Engineer: How does a nanobody grip a patch of greasy side chains and loops without stranding the polar backbone groups among them? The target is a STAS/SEC14 domain-containing protein from Brevundimonas.

Target: MSDAPLPSGISDAPTAIRRLPGPRPDLLIFEVDARIHTADMAWMGATVSQAMEAFDRIDILLLIRRFEGATPGALFEPTALKAEAASILGVRRYVVVGAPAWAEAAITLGGWLSPVESQTFDAAEEIQARAWIDRP

Starting nanobody, numbered sequentially along its chain: DVQLQESGGGLVQAGGSLRLSCAASGSDFGFVAMGWWRQAPGKEREFVARIALFGGTALADSVKGRFTISIDSAENTLALQMNRLKPEDTAVYYCFAVDEGSYWGQGTQVTVSS

Co-folded model of the target and the binder:
């Protein structure tokens, strides 16, 4: 039998949300590439809140590569809910790219929070989304 | 498997307030959105309000400034605070929730008398 090295601890699923490098510090780029856990929402909420403390207004670009829904409790996560409430004043532009149709319908139903400038784009339109969020 | 249960409906005078609640029960549920729709007699169901992962809160124009949607994270319940109610708000109010499927409560009657 060939040896089978044990994993160095319990193998966690990859973090579903990660921050990508962006062209400016007041643009937060997040990539979603797995099922969303409550910890992912807490982390993203804290990250957004910290950015809103550092800058007068921020932009958020959410790149959905794969959206496999969320685990129980993610929608109810209080750090993310607090960040969302504060985003009315602290976020200038909010763009979502690549949400599947069932999720996009749920996310966009009834419109977006005013005064935040918000837009959705299909996965094939990421270049257009990046241009839109950087427009003067 | 997943059940949504509304509560808090009833009869109220115009200008009054009500608070609806929606609790989810059953096995695993990972909703990405929850909200409220309503249906008045003889009318189509209409959107009222929702909270969505990555989409924030939204309210129908007819209720903006009067209704507030929120989540009680400790109890995992959705709430709709309805203030300055009008007779035209009379309807059955349905809680809805979305993961890859859609789920609806059985509805709670709200009646606003003039």
């Amino acid at each position: 039998m060939s040896d089978a090295p044990l994993p160095s601890g319990i193998s966690d699923a990859p973090t579903a949300i990660r921050r990508l490098p962006g062209p400016r510090p007041d643009l937060l780029i997040f990539e979603v590439d797995a099922r969303i856990h409550t910890a992912d929402m807490a982390w993203m909420g804290a990250t957004v809140s910290q950015a809103m403390e550092a800058f007068d207004r921020i932009d958020i670009l959410l790149l959905i590569r794969r959206f496999e829904g969320a685990t129980p409790g993610a929608l109810f996560e209080p750090t993310a809910l607090k960040a969302e409430a504060a985003s009315i004043l602290g976020v200038r532009r909010y763009v979502v790219v690549g949400a599947p149709a069932w999720a996009e319908a749920a996310i966009t139903l009834g419109g977006w929070l005013s005064p935040v400038e918000s837009q959705t784009f299909d996965a094939a339109e990421e270049i257009q989304a990046r241009a839109w969020i950087d427009r003067p | 498997d997943v059940q949504l249960q509304e509560s808090g409906g009833g009869l109220v005078q115009a200008g009054g307030s009500l608070r609806l609640s929606c609790a989810a029960s059953g096995s695993d549920f990972g909703f990405v959105a929850m909200g409220w729709w309503r249906q008045a007699p003889g009318k189509e169901r209409e959107f009222v309000a929702r909270i969505a992962l990555f989409g924030g809160t939204a309210l129908a124009d007819s209720v903006k400034g009067r209704f507030t949607i929120s989540i009680d994270s400790a109890e995992n319940t959705l709430a709709l605070q309805m203030n300055r109610l009008k007779p035209e708000d009379t309807a059955v109010y349905y809680c809805f929730a979305v993961d890859e499927g859609s789920y609806w409560g059985q509805g709670t009657q709200v009646t606003v008398s003039s």

Analyst: Every structure and binding outcome here is a computer prediction rather than a measurement.

Engineer: Do G55N and G56P in CDR2 give better affinity than the starting design has?

Analyst: No, predicted affinity is poorer. Asn55 hydrogen-bonds to the backbone of target Ile107, but Pro56, lacking an amide hydrogen, only rests against target Glu84 where glycine bonded to it. Binder Phe47 and Arg50 also lose contacts around target Leu109. The start remains the working design.

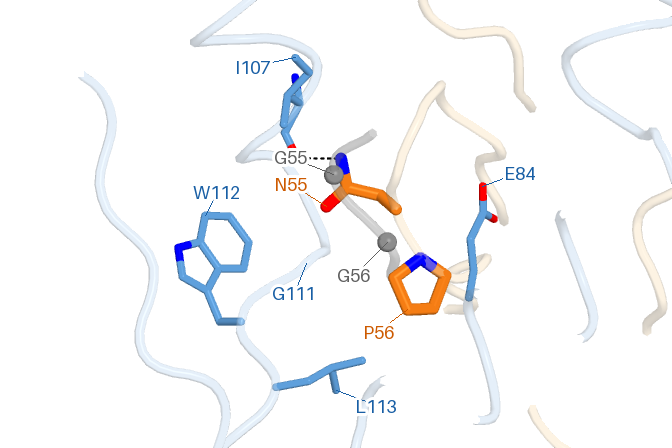
G55N and G56P, old side chains gray and new orange, with target Glu84, Ile107 and Trp112 in blue. Only one of the repeated predictions is pictured each time, with dashes for its possible hydrogen bonds; the text follows the consensus of the predictions, so the two can differ.

Engineer: How does the D28T, I51L, A58M mutant stack up?

Analyst: Far behind in predicted binding, with no reliable pose. Binder Ala58 sat against target Gly110, while Asp28 and Ile51 made only glancing contact. Methionine may crowd that spot, though the replacements cannot be separated.

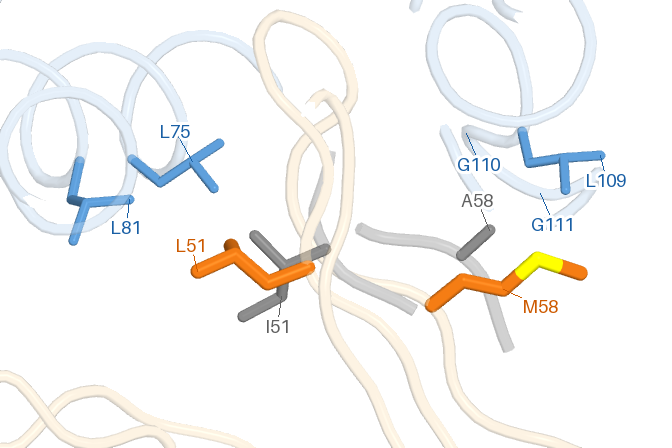
A58M and I51L near target Leu75, Leu81 and Gly110.

Engineer: Could F29L with L53G weaken the interaction?

Analyst: Yes, it is predicted to weaken greatly, leaving the pose uncertain. Binder Phe29 was peripheral, but Leu53 nestled against target Ile36, Met41 and Leu75. Glycine probably leaves that hydrophobic space empty.

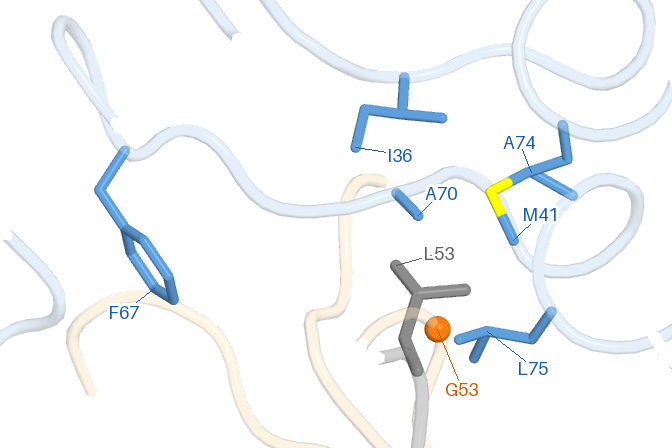
L53G among target Ile36, Met41 and Leu75.

Engineer: What should F29S and F31P in CDR1 do to complex formation?

Analyst: They are predicted to leave it about unchanged, so neither is kept. Pro31 settles on target Leu75, which phenylalanine only grazed, while Ser29 stays at the fringe. The closer packing brings this pair no evident benefit.

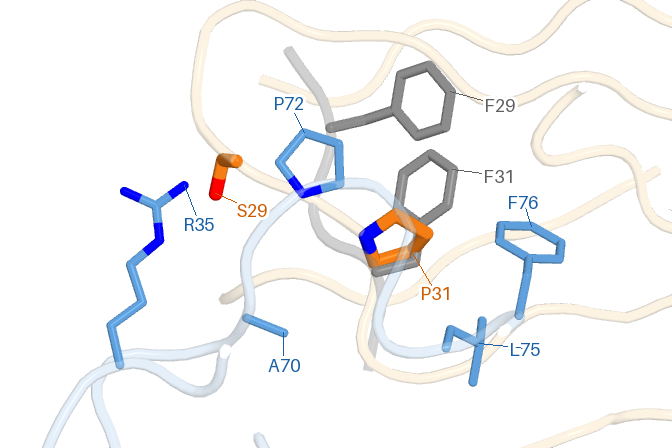
F29S and F31P near target Arg35, Pro72 and Leu75.

Engineer: Do F54P and L59I improve affinity?

Analyst: No, predicted affinity is far poorer, and no convincing complex emerges. Binder Phe54 filled a pocket including target Ile36, Met41, Met44 and Leu62, with its backbone bonded to target Tyr94. Proline cannot match that bulk and may distort the loop. Binder Leu59 hardly made contact, so it seems the lesser suspect.

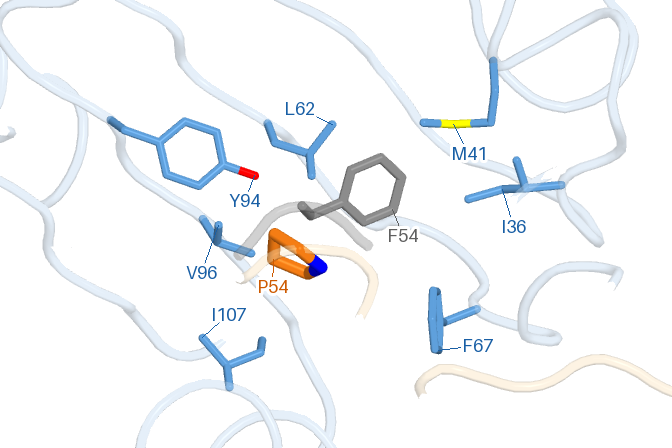
F54P among target Ile36, Met41, Leu62 and Tyr94.

Engineer: Where does F31P with A33V stand against the working design?

Analyst: Ahead in predicted binding, and both carry forward. Pro31 again meets target Leu75. Val33 presses on target helix residues Ala105 and Ala106, where alanine had little reach. Since F31P was neutral alongside F29S, valine's added bulk plausibly helps, although it is not tested alone.

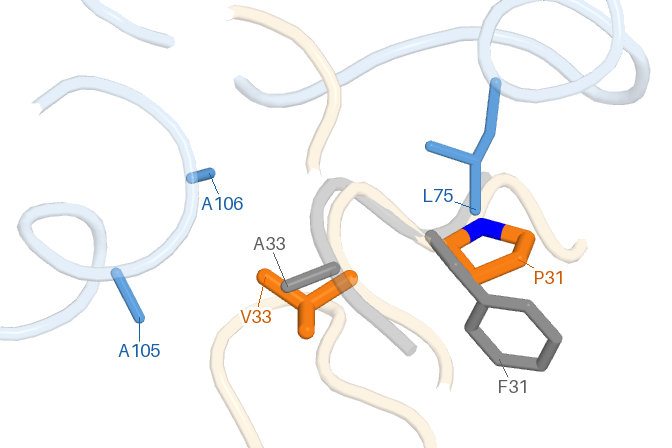
A33V and F31P beside target Leu75, Ala105 and Ala106.

Engineer: Might I51L with G101R loosen the interaction?

Analyst: Unlikely; it is expected to strengthen, and both join the working design. Leu51 lies against target Leu75 and Leu81, which isoleucine only brushed, suggesting that branching farther from the backbone fits better. Binder position 101 has no stable contact before or after, though an indirect contribution remains possible.

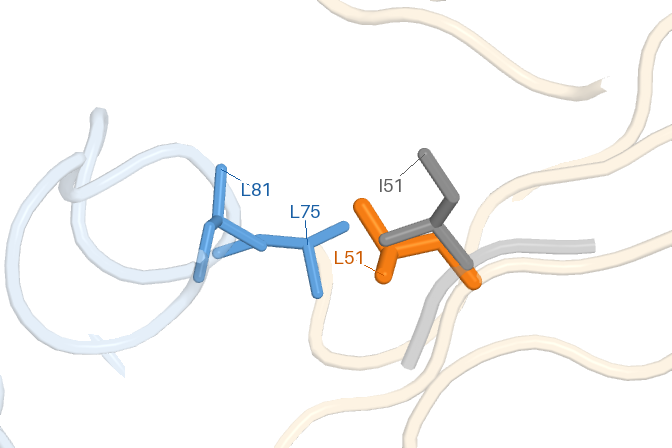
I51L beside target Leu75 and Leu81.

Engineer: What is the outlook for complex formation with R50T and G55A?

Analyst: It is predicted to be disfavored. Binder Arg50 hydrogen-bonded to the target backbone at Ile107, Leu109 and Gly111, whereas the shorter threonine makes no lasting contact. Ala55 gains packing on target Ala106 and Ile107, apparently without making up the loss.

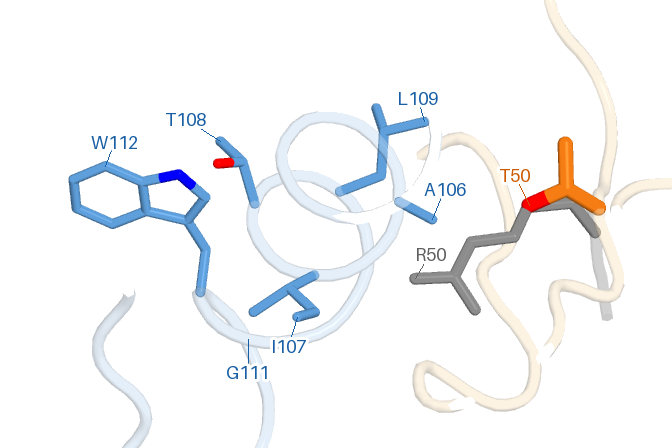
R50T near target Ile107, Leu109 and Gly111.

Engineer: Do V32I, L51I and G56L raise affinity?

Analyst: No, computed affinity is far poorer. Ile32 retains target Phe67 and Trp102, but Ile51 withdraws from target Leu75 and Leu81. Leu56 reaches target Ile107 and Trp112, while binder Asp28 loses its bonds to target Arg35. Poorer packing and a less flexible CDR2 may both contribute.

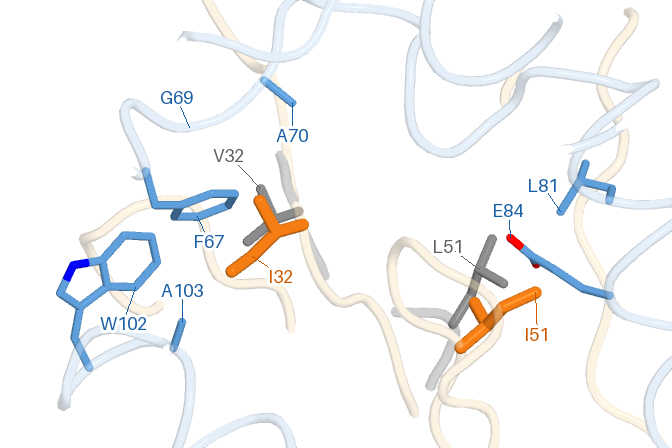
V32I and L51I near target Phe67, Leu81 and Trp102.

Engineer: How does the D28N, F29I, D99Y mutant compare?

Analyst: Roughly level in predicted binding, so the working design stays. Asn28 gives up the salt bridge and backbone hydrogen bond to target Arg35. Ile29 now leans on that arginine and binder Gly30 bonds to target Ala70, perhaps compensating. Tyr99, like aspartate, only skims target Trp102.

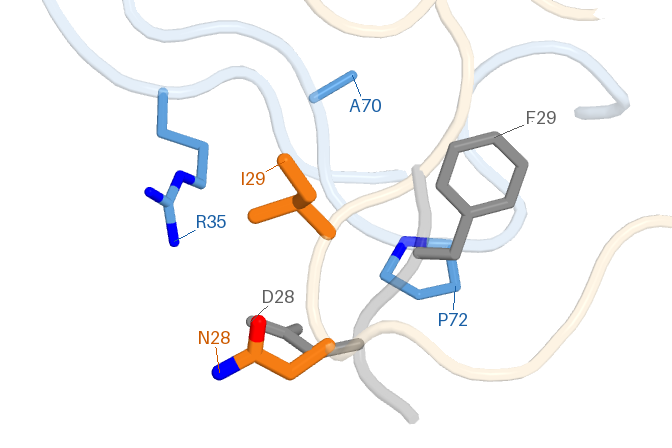
F29I and D28N near target Arg35, Ala70 and Pro72.

Engineer: Could D28Q with L51R weaken binding?

Analyst: Yes, weaker binding is predicted. Arg51 keeps the packing on target Leu75 and Leu81, adding a bond to the Leu75 backbone and a salt bridge to target Glu84. However, Gln28 loses the bonds to target Arg35, and binder Arg50 releases target Gly111. Those losses, or stripping water from a charge among leucines, may outweigh the gains.

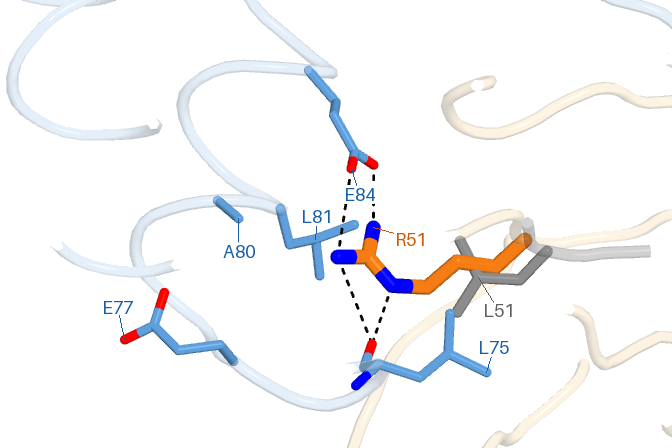
L51R beside target Leu75, Leu81 and Glu84.

Engineer: How should F29Q, T57I and D99N affect complex formation?

Analyst: It is predicted to be favored, and all three are kept. Their own contacts do not explain why: binder positions 29 and 99 remain marginal, and 57 still lacks a steady partner. Elsewhere, binder Gly30 bonds backbone to backbone with target Ala70 and binder Ser73 meets target Phe76, although the salt bridge to target Arg35 disappears.

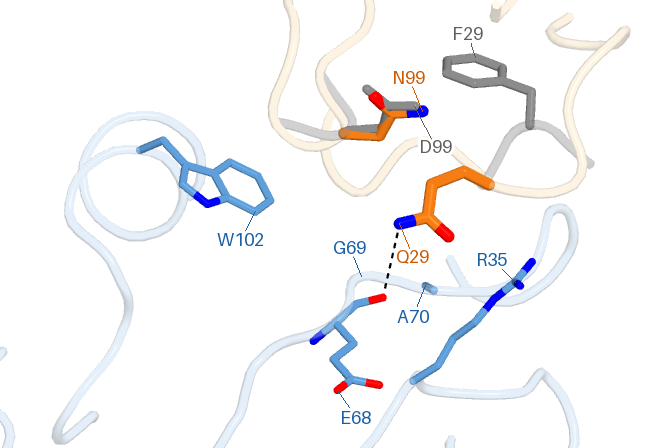
F29Q and D99N near target Arg35, Ala70 and Trp102.

Engineer: Is affinity better with P31M and F96P?

Analyst: No, it is predicted to be far poorer, with no dependable pose. Binder Pro31 lay on target Leu75 and Phe76, and binder Phe96 on target Leu109. Proline at 96 removes an aromatic ring and may disrupt the strand entering CDR3, though Met31 could also contribute.

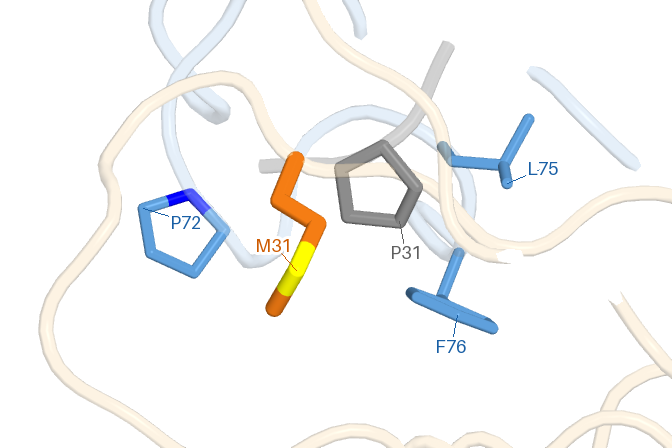
P31M laid onto the earlier design's pose, near target Pro72, Leu75 and Phe76.

Engineer: How does the G30K, G55A, E100D mutant fare against the working design?

Analyst: Far behind in modelled binding, and its placement is unresolved. Binder Gly30 bonded to target Ala70, Gly55 brushed target Ile107, and Glu100 rested on target Trp102. Replacing the glycines may strain or crowd the loops, and aspartate may fall short of the tryptophan.

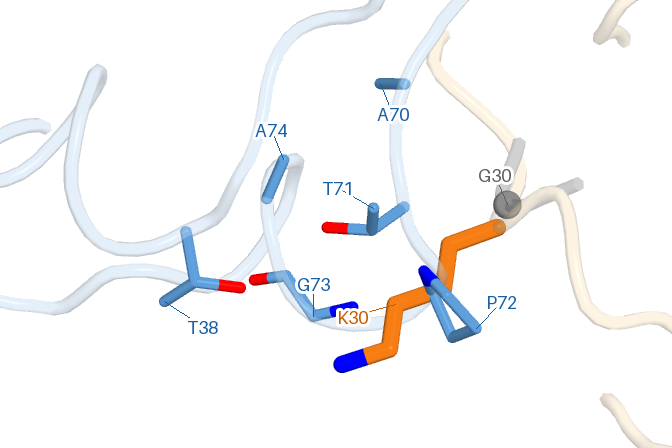
G30K laid onto the earlier design's pose, near target Ala70, Thr71 and Pro72.

Engineer: Might D28E with L53T weaken the interaction?

Analyst: Yes, a large weakening is predicted. Glu28 preserves the backbone bond to target Arg35. Thr53 keeps target Met41 but loses Ala74 and Leu75, so this shorter, more polar side chain is the likelier cause.

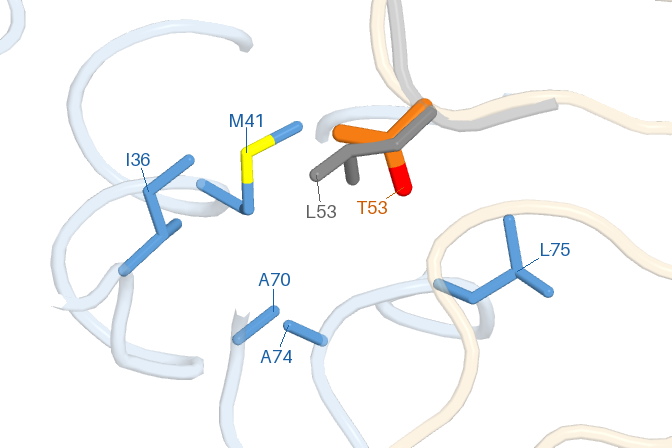
L53T among target Met41, Ala74 and Leu75.

Engineer: Which design is best overall?

Analyst: The one carrying F29Q, F31P, A33V, I51L, T57I, D99N and G101R. It is predicted to bind far better than the start, with a confidently modelled interface.

Final sequence: DVQLQESGGGLVQAGGSLRLSCAASGSDQGPVVMGWWRQAPGKEREFVARLALFGGIALADSVKGRFTISIDSAENTLALQMNRLKPEDTAVYYCFAVNERSYWGQGTQVTVSS

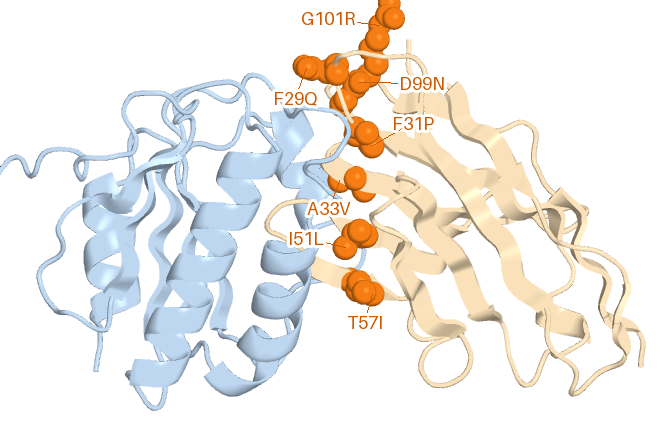
The final complex, with the target pale blue, the binder pale orange and side chains that differ from the start as orange spheres.

Engineer: What does this target want from a binder?

Analyst: The predictions favor a hydrophobic CDR2, with aromatic Phe54 in the pocket around target Met41 and Leu62, and leucines at 51 and 53 against target Leu75. Binder Arg50 supplies a long hydrogen-bond donor for the backbone around target Leu109, a residue that binder Trp37, Phe47 and Phe96 also cover. In CDR1, they favor compact nonpolar Pro31 and Val33 together, while binder Val32, Val98 and Glu100 meet target Trp102.

Binder positions 29 and 99 tolerate varied chemistry. The predictions argue against shrinking binder residues 50 or 53, placing proline at 54 or 96, and replacing the glycines at 30, 55 or 56, although each warning comes from mutants with combined replacements.